# Side-chain swaps in a minibinder against HsaB

The target is HsaB, the reductase subunit of a flavin-dependent monooxygenase from Eubacteriales: MSENNIRSAMNAMTHGVYVIGTHADEKYNLMTAAWLSQISGRPPMLMAAVSKSHYTAELLKASSKFSVSVLTKDQRDIALKCGSVSGRKKDKLAEVDVIFTEEELPFIKGAAACIICEVTSVKESADHCLFIAEAVRGQMFSGEALLYREKDFF

We start from this 70-residue minibinder: HRLTPAEVARIVRRMDRLLEIGQKKLRAGKYDSYRRHYESVRELFHRKYGGFPELAAAANAVLGEMERHL

A model of the two together, with the target as the first chain:
Amino acid sequence: MSENNIRSAMNAMTHGVYVIGTHADEKYNLMTAAWLSQISGRPPMLMAAVSKSHYTAELLKASSKFSVSVLTKDQRDIALKCGSVSGRKKDKLAEVDVIFTEEELPFIKGAAACIICEVTSVKESADHCLFIAEAVRGQMFSGEALLYREKDFF
Amino acid sequence: HRLTPAEVARIVRRMDRLLEIGQKKLRAGKYDSYRRHYESVRELFHRKYGGFPELAAAANAVLGEMERHL
């Protein structure tokens, strides 16, 4: 190889596409995220990496509960609407259909699955907070999961 | 199990936020999305707040206003 290209190599990793739903204080929020992974089976646990600059990181530290919507192939437009790149970000719940859980967490209507998580610890990388959480409830729906490909979103 | 006045105020402000979200859907002409929002909010209020008499007036006011636009 004539060029060392860390960024392109990193972007070759595949990801799911998810929407994190939170509520804290008097506000509901939705944020599209791709940097989620299961990290334990017993108990079932996952991690979510959220940029330190996003308000969602502050909400998660305060609330410690969040929803994860696993988006389907047909929900790319929802992933874009809930992403941080749009001027529409300030009232994302008006832009998409959500269902509210018993925990008063919004999740995306029609998602392939919904997972309810409780944060057990928080770690920091250089530019992200890593939220380690236990999956305390989950429901499967239907649909094929959406895969993240940078060209499809940027 | 009685809520404090501060807790009531926070919950009522969240109820008002949910009403505002519905109003934005109406202004955007998203009437099916509005109806689904109303149904989800009604279920939330019933399940989570139905056991608190101190919330009843606020919950009924929000749901009633939403029902005017169904």
């Amino acid at each position: 190889m004539s060029e060392n290209n860390i960024r392109s190599a990193m972007n070759a990793m595949t990801h799911g596409v998810y929407v994190i739903g939170t509520h804290a204080d008097e506000k509901y929020n939705l944020m599209t995220a791709a940097w989620l992974s299961q990290i334990s089976g017993r108990p079932p646990m996952l991690m979510a990496a959220v940029s330190k600059s996003h308000y969602t990181a502050e909400l998660l530290k305060a609330s410690s509960k969040f929803s994860v919507s696993v988006l389907t192939k047909d929900q790319r437009d929802i992933a874009l609407k809930c992403g941080s790149v749009s001027g529409r970000k300030k009232d994302k719940l008006a832009e998409v259909d959500v269902i509210f859980t018993e925990e008063e967490l919004p999740f995306i209507k029609g998602a392939a699955a919904c997972i309810i998580c409780e944060v057990t610890s928080v770690k920091e990388s250089a530019d992200h907070c890593l939220f380690i959480a236990e999956a305390v409830r989950g429901q499967m729906f239907s649909g094929e999961a959406l895969l993240y490909r940078e060209k499809d979103f940027f | 199990h009685r809520l404090t006045p501060a807790e009531v105020a926070r919950i009522v402000r969240r109820m008002d936020r949910l009403l505002e979200i519905g109003q934005k859907k109406l202004r955007a002409g998203k009437y099916d999305s509005y109806r689904r929002h109303y149904e989800s909010v009604r279920e939330l209020f019933h399940r989570k707040y139905g056991g608190f008499p101190e919330l009843a007036a606020a919950a009924n006011a929000v749901l009633g206003e939403m029902e005017r636009h169904l």

The target's site combines hydrophobic side chains, Tyr28, Leu93 and Phe100, with many acidic ones, including Asp25, Glu26, Asp91, Asp97, Glu102 and Glu104. The binder meets it mainly with its first two helices. Every structure and binding effect here comes from computation rather than measurement. All swaps are in the binder, and each variant is built on, and compared with, the best design so far.

## Arg14Tyr and Lys25Met

What would you expect tyrosine in place of Arg14 and methionine in place of Lys25 to do to binding? Weaken it greatly, the prediction says.

On helix 1, Arg14 forms a salt bridge with target Glu104, while Lys25 pairs with target Asp97 and hydrogen-bonds to the backbone of target Leu93 and Val96. The variant cannot be placed reliably, plausibly because it gives up positive charges facing an acidic surface.

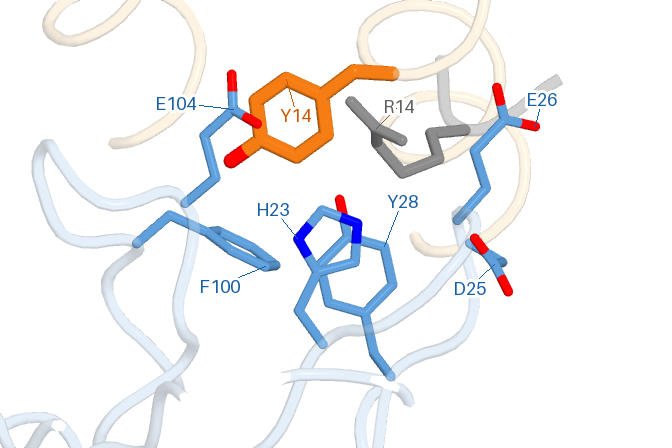
Tyrosine in place of Arg14 near target Asp25, Glu26 and Glu104, with the old side chain gray, the new one orange and target residues blue. Only one of the repeated predictions is pictured each time, with dashes for its possible hydrogen bonds; the text follows the consensus of the predictions, so the two can differ.

## Lys48Glu

Suppose we put glutamate in place of Lys48. Is that an upgrade? No, a predicted downgrade.

Lys48, on helix 2, hydrogen-bonds to the backbone of target Glu102 and rests against target Glu104. No convincing complex emerges with glutamate, which those acids probably repel.

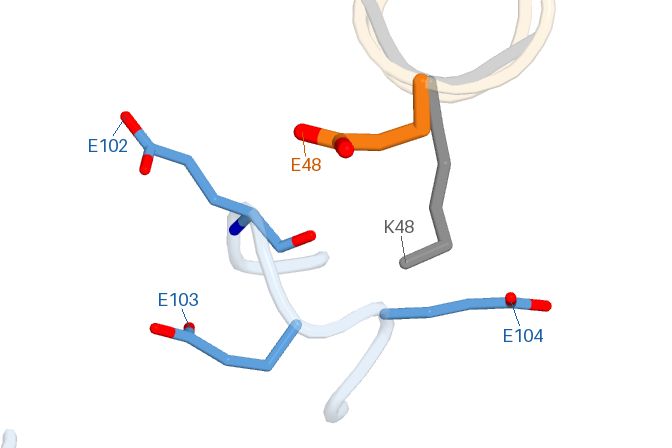
Glutamate in place of Lys48, beside target Glu102, Glu103 and Glu104.

## Lys25Arg, Val41Phe, Leu44Phe and Arg47Ala

Does binding rise, fall or hold with arginine in place of Lys25, phenylalanine in place of both Val41 and Leu44, and alanine in place of Arg47? It is predicted to fall steeply.

Leu44 lies against target Phe100 and Glu104, while Val41 and Arg47 only graze the site. The variant has no dependable placement. The new rings may crowd target Phe100, though arginine could also disturb Lys25's hydrogen bonds.

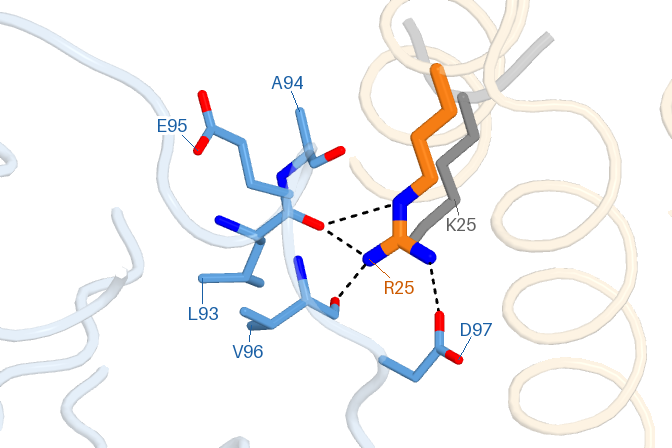
Arginine in place of Lys25, with target Leu93 through Asp97.

## His37Tyr and Leu44Val

How should tyrosine in place of His37 and valine in place of Leu44 affect binding? They strengthen it in the model, and both carry forward.

His37 touches target Phe100; tyrosine reaches target Val98 too, perhaps covering this hydrophobic strand better. Valine lets go of target Phe100 but stays against Glu104. Elsewhere, the binder's Arg17 and Ile21 gain packing, while its Lys25 and Lys30 lose salt bridges. Neither swap can claim the gain alone.

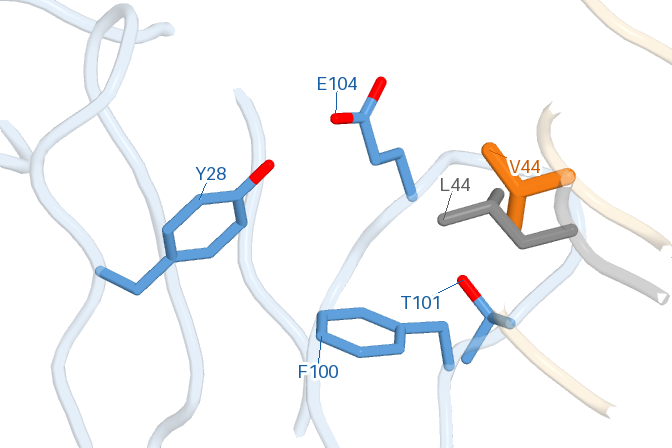
Valine in place of Leu44, near target Phe100 and Glu104.

## Leu18Ile and Arg36Val

Would isoleucine in place of Leu18, with valine in place of Arg36, be an upgrade? No, a computed downgrade.

Leu18 spans target Tyr28 and Phe100, whereas isoleucine, branching nearer the backbone, touches only the first. Valine keeps Arg36's contact with target Lys109 but loses the salt bridge to target Asp97. Either loss could matter.

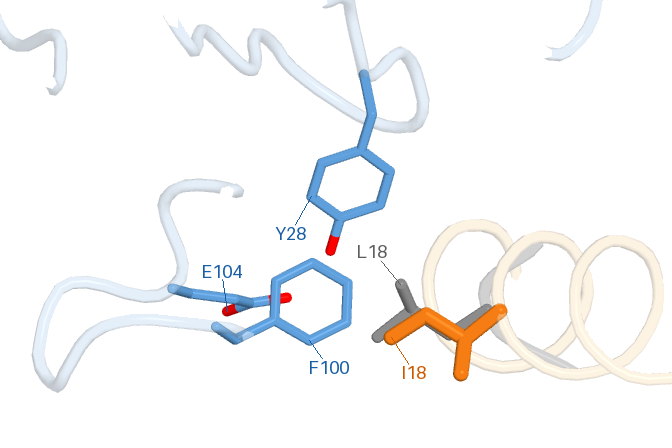
Isoleucine in place of Leu18, near target Tyr28 and Phe100.

## Tyr49Ala

Does alanine in place of Tyr49 raise, lower or preserve binding? It raises predicted binding, and we keep it.

Tyr49, on helix 2, hydrogen-bonds to target Glu104. Alanine makes no lasting contact, but the binder's Arg14 and Phe45 now settle against that glutamate. Possibly the ring obstructs packing that is worth more than its hydrogen bond.

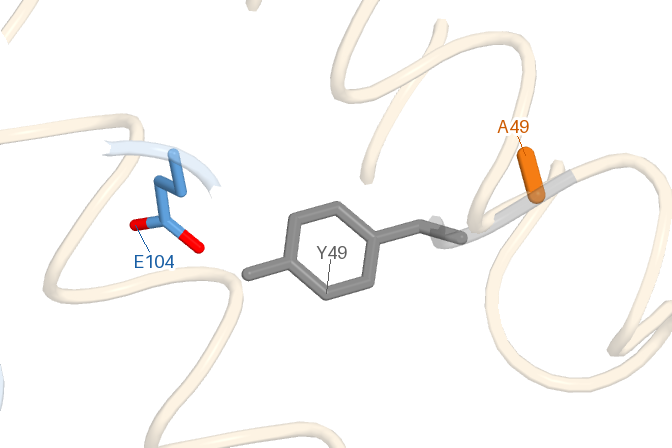
Alanine in place of Tyr49, with target Glu104.

## Arg36Tyr and Arg47Asn

What do you expect from tyrosine in place of Arg36 and asparagine in place of Arg47? Much weaker binding, by the prediction.

Arg36 pairs with target Asp97, while Arg47 only brushes target Glu102. The variant finds no reliable position, and the missing charge at 36 seems the likelier cause.

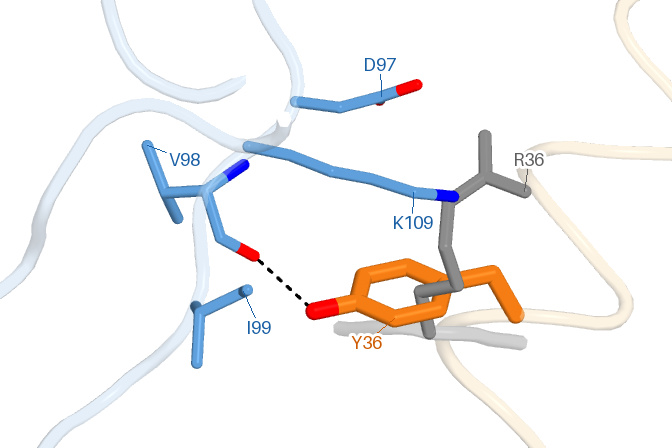
Tyrosine in place of Arg36, near target Asp97 and Lys109.

## Asp16Arg, Leu18Gln, Tyr37Ala and Phe45Leu

Imagine arginine in place of Asp16, glutamine in place of Leu18, alanine in place of Tyr37 and leucine in place of Phe45. An upgrade? No, a large predicted downgrade.

Asp16 has no steady partner, Phe45 touches target Glu104, and Leu18 and Tyr37 both cover target Phe100. Making that cover smaller and more polar may explain why no trustworthy complex appears.

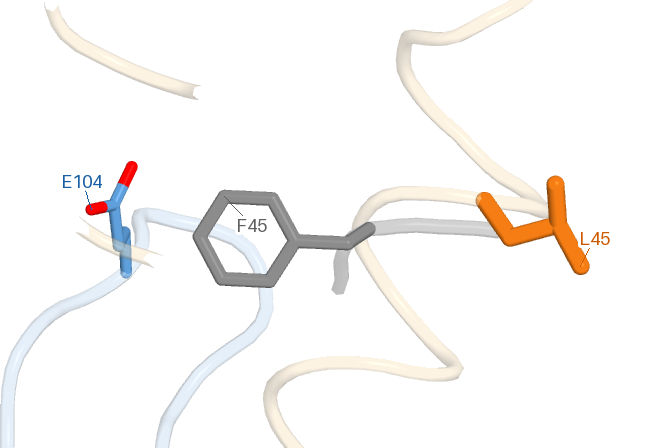
Leucine in place of Phe45 near target Glu104, with the variant laid onto the earlier design's pose.

## Lys24Tyr and Ser33Asn

Is binding raised, lowered or preserved by tyrosine in place of Lys24 and asparagine in place of Ser33? Sharply lowered, as computed.

Lys24 leans on target Ala94 and pairs with target Asp91; Ser33 hardly reaches the site. The variant's placement is uncertain, perhaps because tyrosine cannot replace that salt bridge.

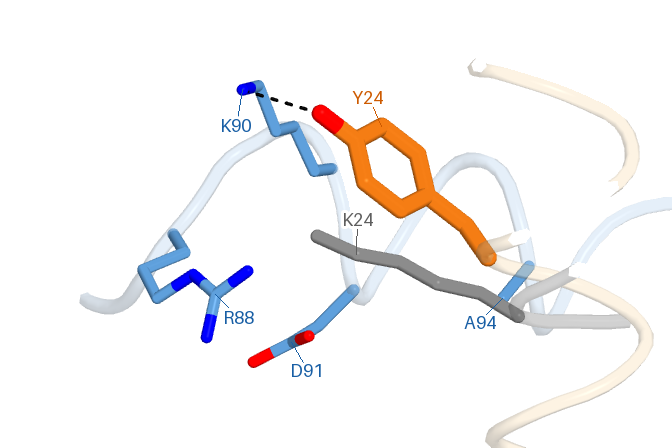
Tyrosine in place of Lys24, near target Asp91 and Ala94.

## Arg14Tyr, Ile21Tyr, Ser40Val and Arg47His

What happens with tyrosine in place of both Arg14 and Ile21, valine in place of Ser40 and histidine in place of Arg47? Modelled binding weakens greatly.

Arg14 pairs with target Glu104, Ile21 fits against target Leu93 and Ala94, and Ser40 hydrogen-bonds to the backbone of target Phe100. Charge, shape and a hydroxyl change together, so we cannot trace the lack of a clear complex to one swap.

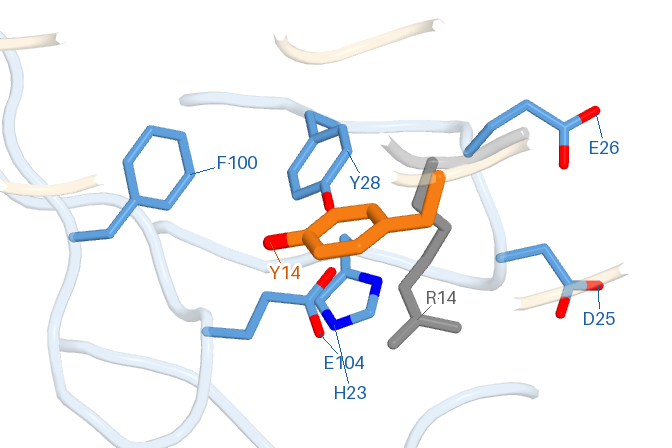
Tyrosine in place of Arg14 near target Asp25, Glu26 and Glu104, overlaid on the earlier pose.

## Leu18Phe and Ile21Leu

Suppose we try phenylalanine in place of Leu18 and leucine in place of Ile21. Is that an improvement? No, a large predicted step down.

These helix 1 neighbours meet target Tyr28, Phe100, Leu93 and Ala94. Both replacements are hydrophobic, yet the variant has no credible placement, suggesting that this patch selects for shape too.

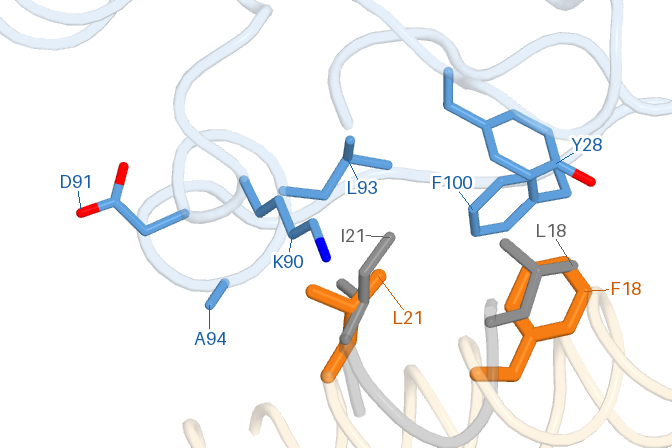
Leucine in place of Ile21 and phenylalanine in place of Leu18, near target Tyr28, Leu93 and Phe100.

## Glu43Arg, His46Leu, Ala57Arg and Gly64Ala

Take arginine in place of both Glu43 and Ala57, leucine in place of His46 and alanine in place of Gly64. Does binding rise, fall or hold? It rises in the prediction, and all four carry forward.

These positions on helices 2 and 3 have no steady target contact before or after, so contacts do not explain the gain. Added positive charge might suit the acidic site, and alanine generally stabilizes a helix better than glycine.

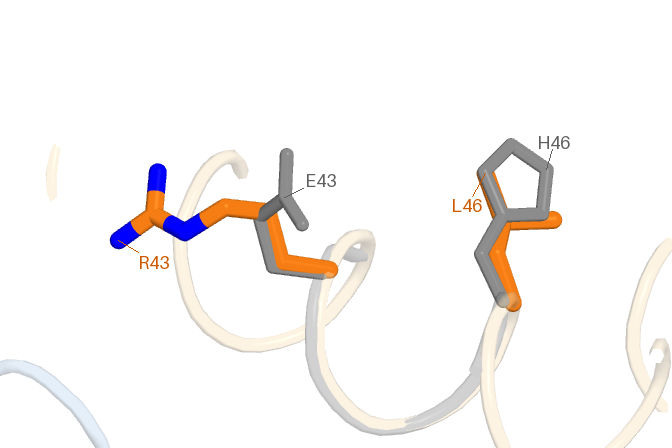
Arginine in place of Glu43 and leucine in place of His46, with no target residue close enough to draw.

## Arg10Lys, Asp16Arg, Leu18Gln and Tyr37Ala

What would lysine in place of Arg10, arginine in place of Asp16, glutamine in place of Leu18 and alanine in place of Tyr37 do? Greatly weaken predicted binding.

Arg10 and Asp16 make little or no contact, whereas Leu18 and Tyr37 together cover target Tyr28, Val98 and Phe100. Placement is again unreliable, now with Phe45 intact, which points toward the lost hydrophobic cover without clearing the swap at 16.

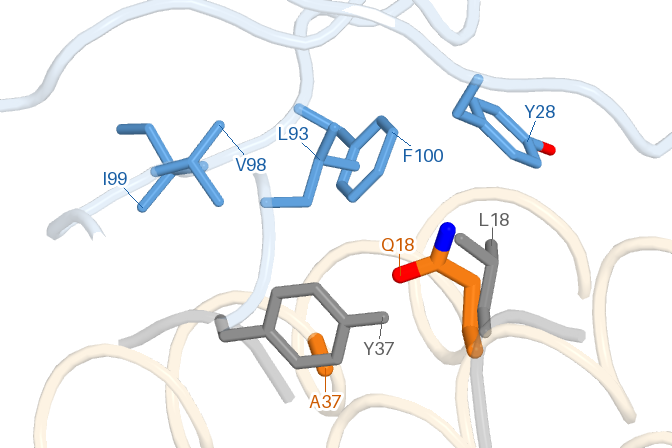
Alanine in place of Tyr37 and glutamine in place of Leu18 near target Tyr28, Val98 and Phe100, overlaid on the earlier pose.

## Val44Met and Arg47Ala

Would methionine in place of Val44 and alanine in place of Arg47 upgrade binding? No, the model gives a downgrade.

Methionine keeps valine's contact with target Glu104 and adds target Phe100, while the binder's Phe45 loses its packing. In the best design so far, Arg47 holds target Glu102 by a salt bridge and a backbone hydrogen bond. Alanine loses both, which may outweigh the added packing.

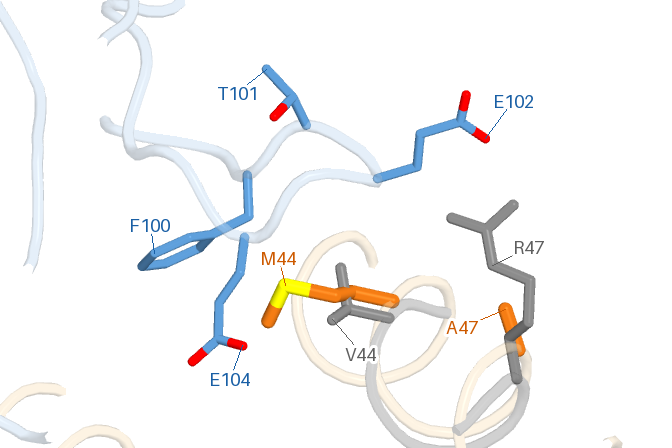
Methionine in place of Val44 and alanine in place of Arg47, near target Phe100, Glu102 and Glu104.

## Arg14Lys, Lys25Tyr, Tyr37Trp and Val41Thr

Which way, if any, does binding move with lysine in place of Arg14, tyrosine in place of Lys25, tryptophan in place of Tyr37 and threonine in place of Val41? Far down, as computed.

Arg14 reaches target Glu104, Lys25 bonds to the target's backbone, and Tyr37 and Val41 touch target Phe100. With no reliable complex to inspect, shorter reach, lost charge, extra bulk and added polarity all remain suspects.

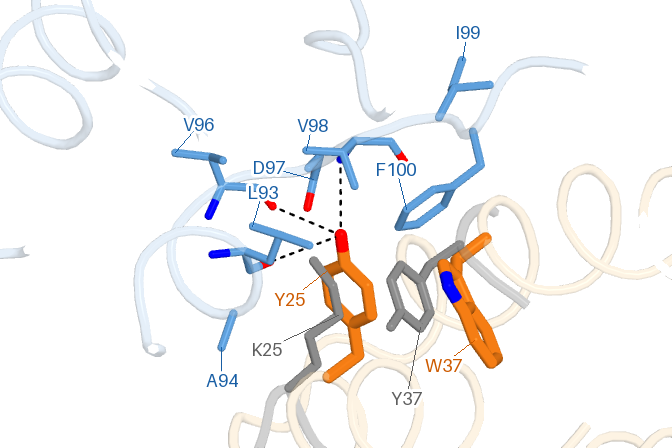
Tyrosine in place of Lys25 and tryptophan in place of Tyr37, near target Leu93, Val96 and Phe100.

## Lys25Glu and Arg47His

What should glutamate in place of Lys25 and histidine in place of Arg47 do to binding? They are predicted to weaken it severely.

Glutamate cannot donate Lys25's hydrogen bonds to the backbone of target Leu93 and Val96. Histidine, short and mostly neutral, is unlikely to keep Arg47's salt bridge with target Glu102. Either could account for the variant's uncertain placement.

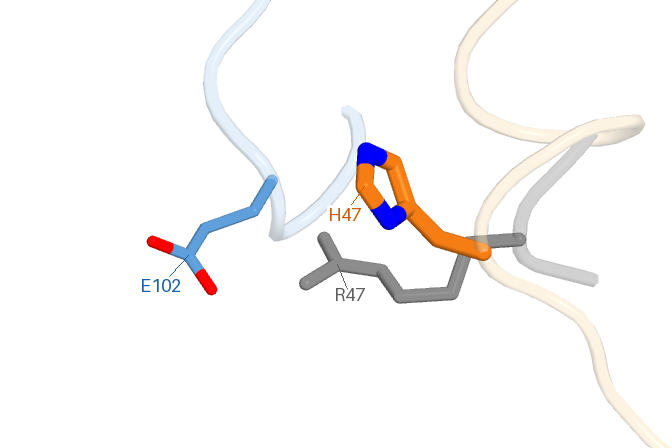
Histidine in place of Arg47 beside target Glu102, overlaid on the earlier pose.

## Arg36Lys and Ser40Met

Say we put lysine in place of Arg36 and methionine in place of Ser40. An upgrade? No, a steep computed downgrade.

Arg36 pairs with target Asp97, and Ser40 nestles against target Ile99 and Phe100. No convincing complex forms. Since lysine keeps the charge, suspicion falls more on methionine, which adds bulk and removes serine's hydrogen-bonding hydroxyl.

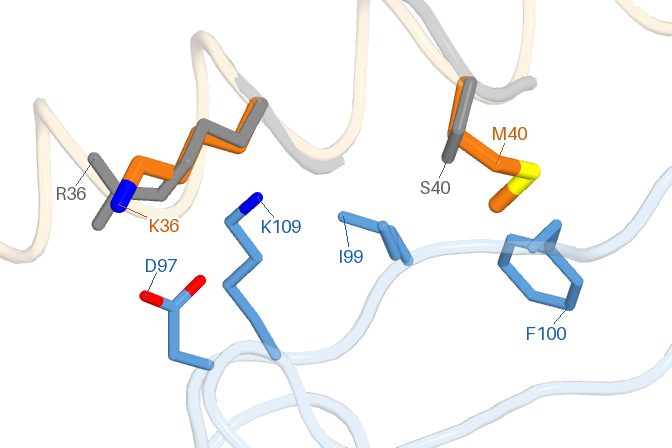
Methionine in place of Ser40 and lysine in place of Arg36 near target Asp97, Ile99 and Phe100, overlaid on the earlier pose.

## Ala6Glu, Leu18Arg, Lys30Arg and Tyr37Phe

Does binding rise, fall or hold with glutamate in place of Ala6, arginine in place of both Leu18 and Lys30, and phenylalanine in place of Tyr37? It falls sharply in the model.

Ala6 has no steady contact, Lys30 bonds from a loop to the backbone of target Glu95, and Leu18 and Tyr37 meet target Phe100. The variant cannot be positioned with confidence, perhaps because arginine at 18 brings charge into a hydrophobic patch.

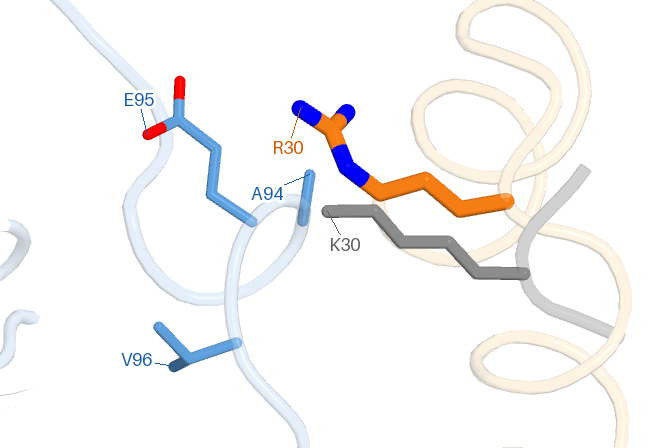
Arginine in place of Lys30, near target Ala94, Glu95 and Val96.

## Leu18Val and Val41Ile

What do you expect of valine in place of Leu18 and isoleucine in place of Val41? Weaker binding is the prediction.

Position 41 keeps touching target Phe100, but the shorter valine at 18 loses that ring and retains only target Tyr28. The binder's Arg14 and Phe45 also lose packing against target Glu104. As with isoleucine at 18, leucine's reach seems to be missed.

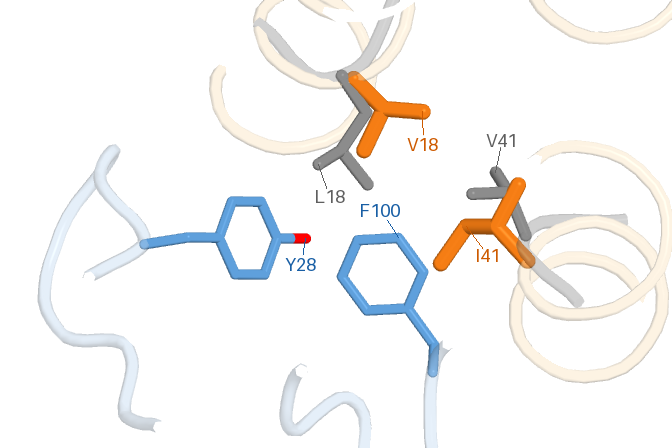
Valine in place of Leu18 and isoleucine in place of Val41, with target Tyr28 and Phe100.

## The resulting design

The best design overall carries Tyr37, Arg43, Val44, Leu46, Ala49, Arg57 and Ala64. It has a confidently modelled interface and is predicted to bind far better than the start.

Its sequence is: HRLTPAEVARIVRRMDRLLEIGQKKLRAGKYDSYRRYYESVRRVFLRKAGGFPELARAANAVLAEMERHL

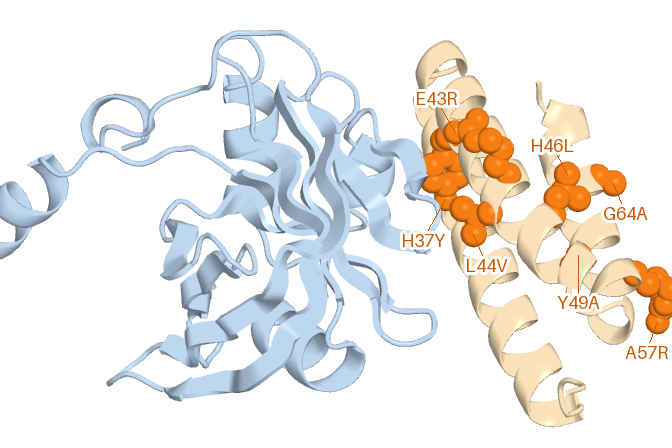
The whole final complex, with the target pale blue, the binder pale orange and side chains that differ from the start as orange spheres.

So what does this target want? The predictions favor well-fitted hydrophobic side chains: Leu18 across target Tyr28 and Phe100, Ile21 against target Leu93 and Ala94, Tyr37 over target Val98 and Phe100, and Val41 beside that same ring. Small, polar Ser40 adds a hydrogen bond to the target's backbone.

Around these, they favor positive charge: Arg14 and Lys48 for target Glu104, Arg17 and Lys24 for target Asp91, Arg36 for target Asp97, Arg47 for target Glu102, and Lys25 for the target's backbone. They also prefer alanine to tyrosine at binder position 49, even at the cost of a hydrogen bond.

They disfavor removing or reversing those charges, changing Leu18's shape or polarity, and putting bulky side chains at binder positions 21, 40, 41 or 44. Only the swaps at 48 and 49 are tested alone, so the other preferences are inferred from contacts and from swaps made together.